Scientist: The target is a TonB family protein from Pseudomonadota.

Target sequence: MLSIGLALVAVGQDPQVLNGVIVRPQWVATPTAEQMMPESIRRPEGTDHLPYGEVQLRCVVQAEGRLDECRIVTLSTAYPELGEAALDAARYFRHAPRLENGPPAAGLGVLLKLRWASPAD

Starting binder: SDEDYIYEIEAKLERVGGKVVFAVEAAVFTLEGELVDPFVAPVIVPVENPEELTEEEKEELRERVKRFVRRQLREEVRKYLERKREEEQ

Here is the predicted structure of the unmutated complex.
């Protein structure tokens, strides 16, 4: 147990949190396909195409790993209804209650990237 | 390089509200087993005219969808490496 060896193993070179946001989230649960497709983006009548695009959210981790206080950071789509779909899907995420190095995750931010792809692309 | 990573990709055919999609779950690992920032939720890829596809055509489409998502994952790995390098500056 050399002090030099412990210093070399220290994680100060690769932070778990940057500016209040978890760098490498540890997801215990993520949405299913059904949870990614609420009624707001399903279009059974009148169209053969689903909305497509990408939405990035920023949320705050709550106790027990649930997400809240979500807001849209980026909405990369011609279909604004994907923003609401992403916000709806956020409630099905569950983060581990602690970070890898032990402290609680509650109160920290996370970034989520959700994607609906175009079949033509 | 992003070619030195292990890609685990699963594409499940799902029916949701009268639509058919592939729900694509993926993870990328370093050769040492560390998880690199994957997609956080299934990538939803719609299936056009699903009733007109044979089982063979569905399997071909599944493999195409997996390759498509793997290309997207390679781009995410590049972003991860670039972000990590910038944080070291």
């Amino acid at each position: 147990m050399l002090s030099i060896g412990l210093a070399l193993v220290a994680v100060g070179q690769d932070p778990q949190v940057l500016n209040g946001v978890i760098v490498r989230p540890q997801w215990v649960a993520t949405p299913t396909a059904e949870q990614m497709m609420p009624e707001s983006i399903r279009r059974p009548e009148g169209t053969d195409h689903l909305p497509y695009g990408e939405v990035q959210l920023r949320c705050v981790v709550q106790a027990e790993g649930r997400l809240d206080e979500c807001r849209i950071v980026t909405l990369s789509t011609a279909y604004p209804e994907l923003g609401e779909a992403a916000l709806d899907a956020a409630r099905y995420f569950r983060h581990a209650p602690r970070l890898e190095n032990g402290p609680p995750a509650a109160g920290l931010g996370v970034l989520l990237k959700l994607r609906w792809a175009s079949p033509a692309d | 390089s992003d070619e030195d990573y292990i890609y685990e990709i699963e594409a499940k055919l799902e029916r949701v509200g009268g639509k058919v999609v592939f729900a694509v779950e993926a993870a990328v690992f370093t050769l040492e087993g560390e998880l690199v920032d994957p997609f956080v939720a299934p990538v939803i890829v719609p299936v056009e005219n699903p009733e007109e596809l044979t089982e063979e055509e569905k399997e071909e489409l599944r493999e195409r969808v997996k390759r498509f998502v793997r290309r997207q994952l390679r781009e995410e790995v590049r972003k991860y490496l670039e972000r990590k390098r910038e944080e070291e500056q």

Colleague: Every structure and binding effect here is computed, not measured.

Scientist: Is E76->I, in the binder's helix, a gain or a loss for binding?

Colleague: A predicted loss. E76 forms a salt bridge with target K113, whereas isoleucine only grazes target R115. Binder K84 also loses its bridge to target D14, and binder F68 leaves target D121. Removing an acid beside basic residues is the likely cost. We keep the starting design.

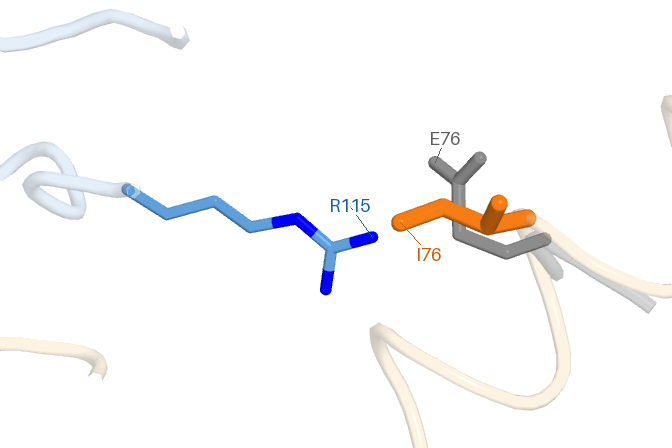
E76->I near target R115, with the old binder overlaid on the new pose; old side chains are gray, new ones orange and target residues blue. Throughout, dashed lines are the polar contacts of just the one model drawn; only those that persist from model to model count as bonds in the text.

Scientist: Is P42->A, in the binder's third strand, an upgrade?

Colleague: Yes, a large predicted upgrade. Proline rests against target P31. Alanine packs on target M36 and makes backbone hydrogen bonds with target R115 and A117, partners previously held by binder I44. The pose shifts, and binder E14 and V21 gain contacts around target A33. Proline lacks a backbone NH, so replacing it probably lets the strands pair more fully. This mutant becomes the current lead.

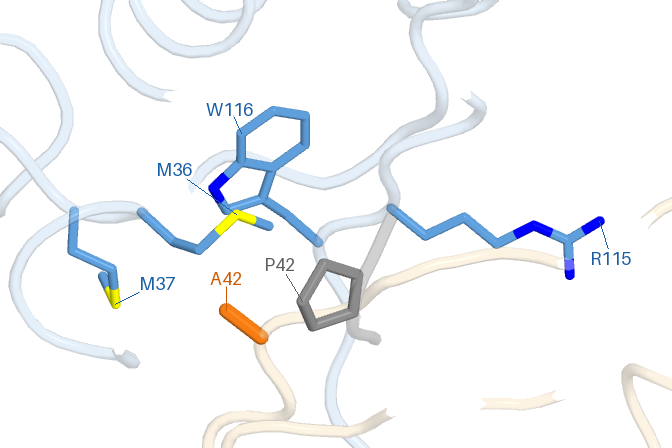
P42->A with target M36, M37, R115 and W116, the old binder overlaid on the new pose.

Scientist: What about G33->Y, in a binder loop? Worth it?

Colleague: Not for binding; no change is expected. Both residues hydrogen-bond to target R24 through their backbone. Tyrosine adds packing on target V9, but binder E34 now approaches the similarly charged target D14. Glycine stays.

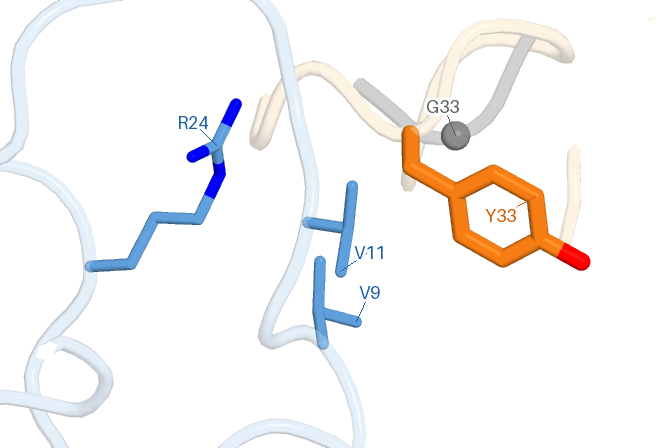
G33->Y with target V9, V11 and R24.

Scientist: How would you classify D37->E for affinity: enhancing, neutral or detrimental?

Colleague: Neutral, as modelled. Either acid on this third strand forms a salt bridge with target K113. The longer glutamate also packs against that lysine but nears the negative target E54, perhaps cancelling any benefit. We keep aspartate.

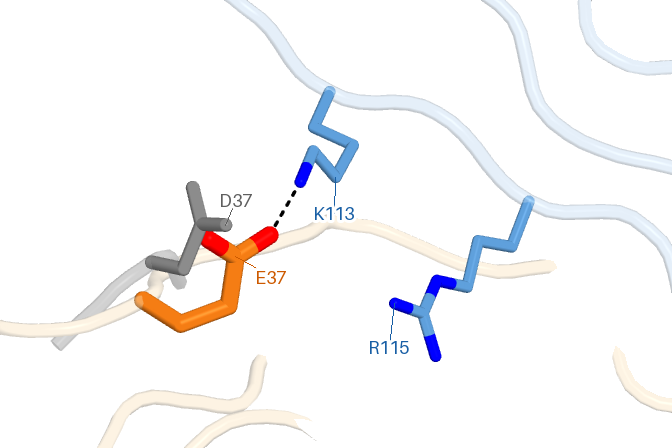
D37->E with target K113 and R115.

Scientist: Does A23->G, in the second strand, gain or lose binding?

Colleague: Neither; a predicted wash. Alanine's methyl sits against target A33, which glycine hardly reaches, while binder E14 gains a hydrogen bond to the backbone of target E34. The methyl seems dispensable, but the lead is unchanged.

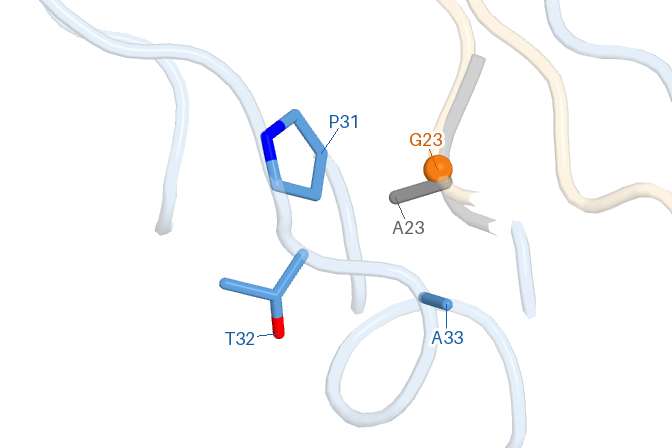
A23->G with target P31, T32 and A33.

Scientist: Does I44->Q improve on the current lead?

Colleague: No, it's a sideways move in the predictions. Glutamine keeps this strand position's packing on target L50 and backbone pairing with A117, but loses isoleucine's contacts with target M37 and S118. Binder R64 gains a salt bridge to target D121, which may compensate. Isoleucine stays.

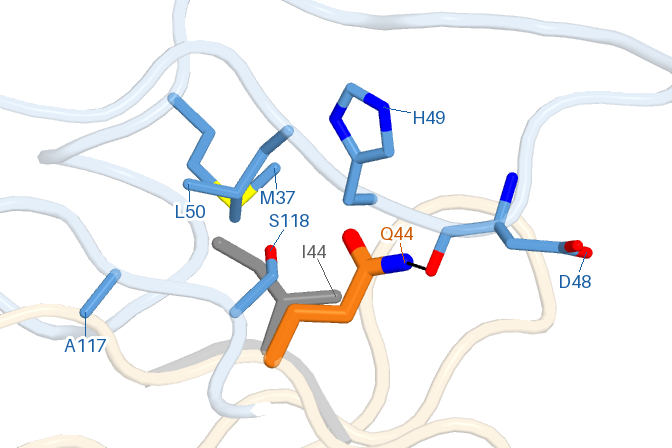
I44->Q with target M37, L50, A117 and S118 among its neighbors.

Scientist: Is a bigger side chain, A23->Y, worth it?

Colleague: No change in binding is expected. Beyond alanine's contact with target A33, tyrosine packs on target P31 and M36 and hydrogen-bonds to T30. However, binder E25 and V40 stop packing on T30, so it may simply trade contacts. We keep alanine.

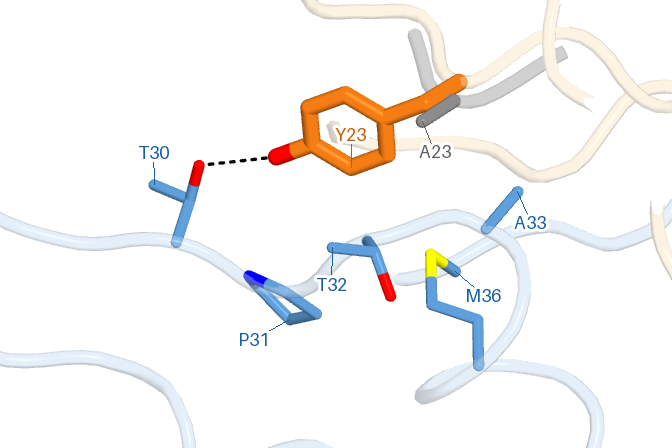
A23->Y with target T30, P31, T32, A33 and M36.

Scientist: How does P38->E, in the third strand, affect affinity?

Colleague: It's predicted to enhance it. Proline only brushes target K113, and glutamate only brushes target P25, W27 and K113, so the contacts don't explain the gain. Possibly the strand benefits from losing another proline's backbone constraint. This mutant is now the current lead, carrying A42 and E38.

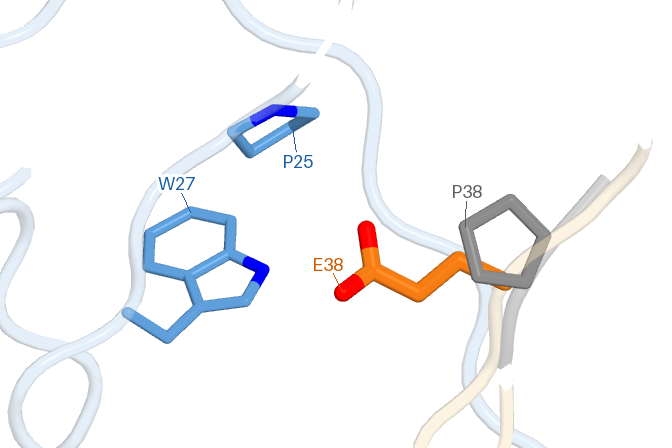
P38->E with target P25 and W27.

Scientist: Next door, is F39->S a gain or a loss?

Colleague: Seemingly neither, by prediction. Phenylalanine lies against target K113 and R115, whose long side chains offer a ring some nonpolar surface. Serine keeps only K113, and binder A23 and V40 lose some packing too. The ring appears unnecessary, though it stays.

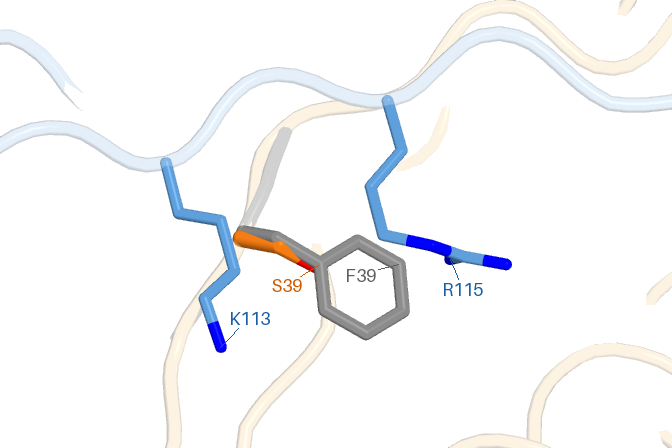
F39->S with target K113 and R115.

Scientist: Is R64->N, in the helix, an upgrade?

Colleague: No, the predicted move is sideways. Arginine bridges to target D121, while asparagine finds no lasting partner, and binder F68 picks up target S118. A bridge at the very end of the target chain may be worth little. We keep arginine.

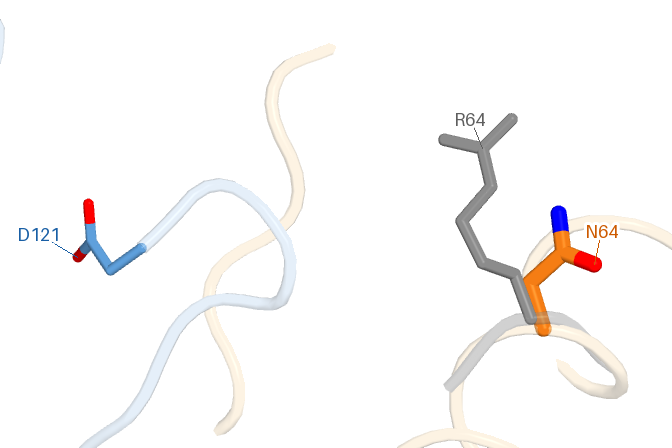
R64->N with target D121.

Scientist: And F68->L, one helical turn along? Worth it?

Colleague: Not for binding, which is expected to hold steady. Phenylalanine covers target A117 and P119. The smaller leucine retains only P119, which binder V45 now touches as well. Either hydrophobic residue seems adequate, and phenylalanine stays.

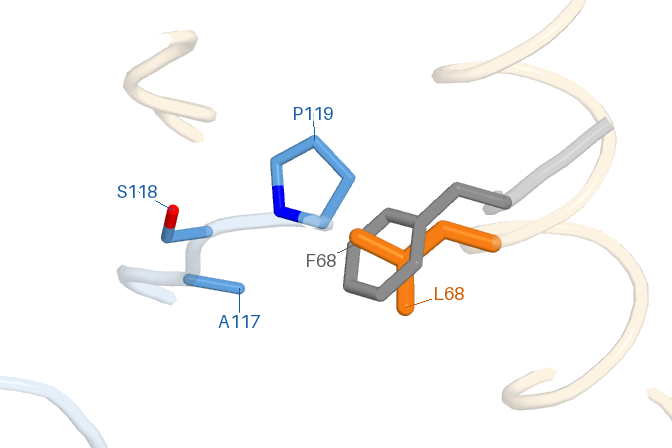
F68->L with target A117, S118 and P119.

Scientist: Is A42->S enhancing, neutral or detrimental?

Colleague: Computed to be neutral. In the current lead, alanine packs on target M36 and M37. Serine loses M37 but keeps M36 and the backbone bonds to target R115 and A117. That fits the idea that a small residue able to pair its backbone is what counts here. Alanine remains.

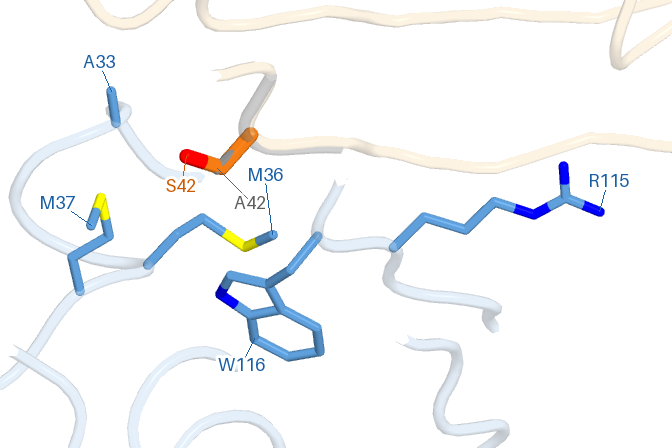
A42->S with target A33, M36, M37, R115 and W116.

Scientist: Would you call D37->N a gain or a loss?

Colleague: A wash, in the model. Aspartate's salt bridge and packing with target K113 give way to a hydrogen bond from the uncharged amide. With glutamate also tolerated, a polar partner for the lysine seems sufficient. We keep aspartate.

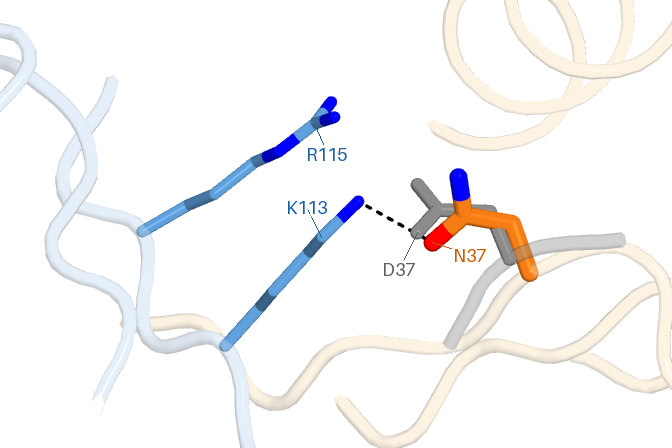
D37->N with target K113 and R115.

Scientist: Does reversing a charge with E38->R beat the current lead?

Colleague: No, it's predicted to be level. Arginine hydrogen-bonds to the backbone of target P25, which glutamate merely skims. Since opposite charges fare alike, negative charge probably isn't behind the earlier gain here. Glutamate stays.

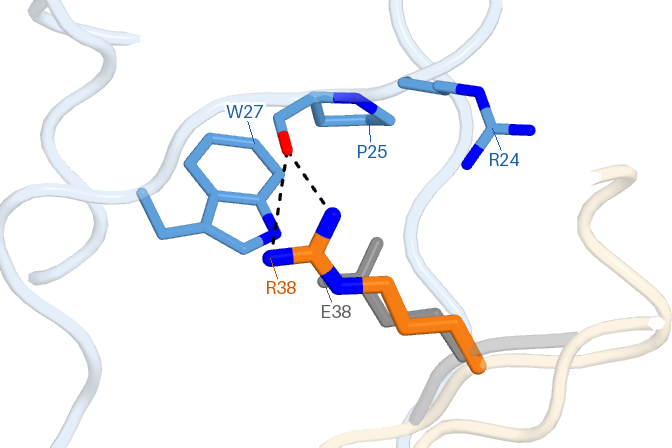
E38->R with target R24, P25 and W27.

Scientist: Is V40->E, in the middle of that strand, worthwhile?

Colleague: No change in binding is expected. Valine packs on target T30, M36 and F93. Glutamate gives up M36 but retains the others, along with backbone bonds to target K113 and R115, and binder E38 gains a hydrogen bond to target W27. The preserved pairing may be why a charge is tolerated beside nonpolar residues. We keep valine.

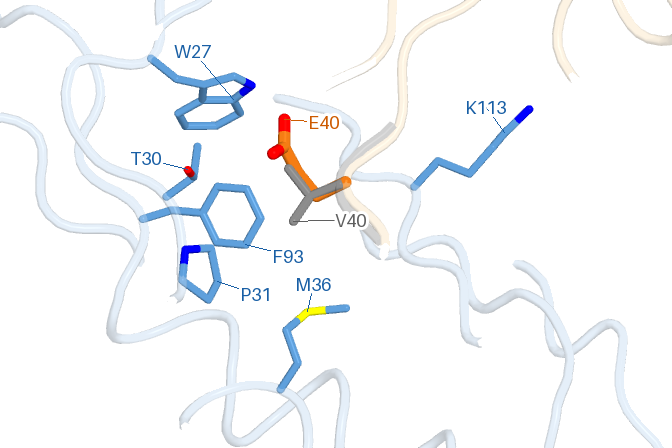
V40->E with target W27, T30, P31, M36, F93 and K113.

Scientist: How would you classify E38->F?

Colleague: Neutral for predicted affinity. Phenylalanine packs against target W27, which glutamate hardly contacts. Acidic, basic and aromatic residues all perform similarly, suggesting that leaving proline behind is what matters. Glutamate remains.

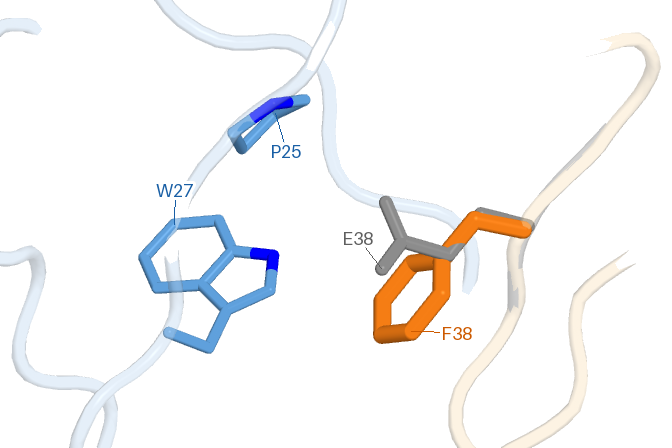
E38->F with target P25 and W27.

Scientist: Is F39->L a gain or a loss?

Colleague: Neither, as predicted. Like serine, leucine keeps the ring's contact with target K113 and drops R115. Binder Q72 now packs on R115, while binder E25 and V40 lose some packing. The current lead stands.

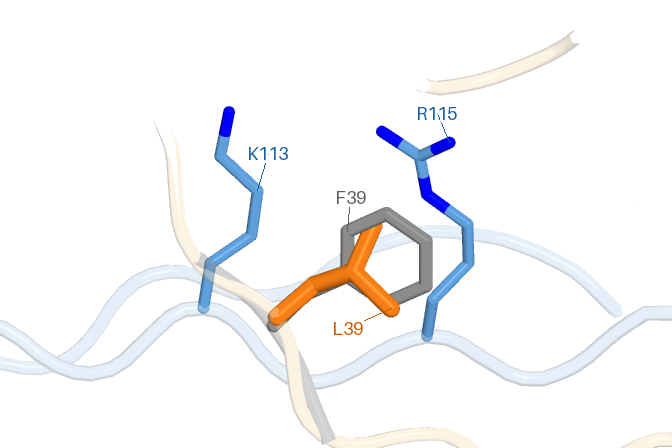
F39->L with target K113 and R115.

Scientist: Which design comes out best overall?

Colleague: The one carrying P42->A and P38->E, predicted to bind far better than the start, with a confidently modelled interface.

Final binder: SDEDYIYEIEAKLERVGGKVVFAVEAAVFTLEGELVDEFVAAVIVPVENPEELTEEEKEELRERVKRFVRRQLREEVRKYLERKREEEQ

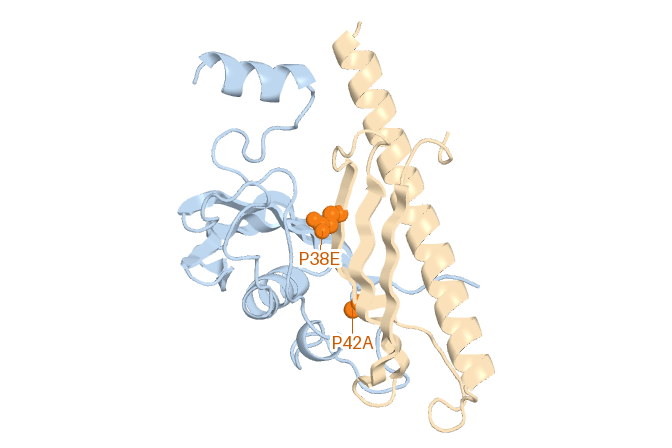
The final complex, with the target pale blue, the binder pale orange and the side chains at swapped positions 38 and 42 as orange spheres.

Scientist: So what does this target want from a binder?

Colleague: The predictions favor a strand that pairs with the target's K113 to A117 stretch, through the backbone of binder positions 40, 42 and 44. They favor a small residue at 42, alanine or serine, against target M36, and they disfavor proline at both 42 and 38. Valine at 40 and isoleucine at 44 supply nonpolar packing, though the polar replacements tried are tolerated.

Around that strand, the models favor an acid over isoleucine at binder 76, which in the final design bridges to target R115. Binder 37 accepts an acid or an amide facing target K113, and 68 accepts phenylalanine or leucine against target P119. Binder E14, V16 and V21 cover the area around target A33, but their preferences are untested.

Extra bulk at binder 23, 33 or 38 brings no predicted benefit. The predictions favor keeping the pairing strand free of proline and holding on to the acid at 76, rather than simply adding side-chain contacts.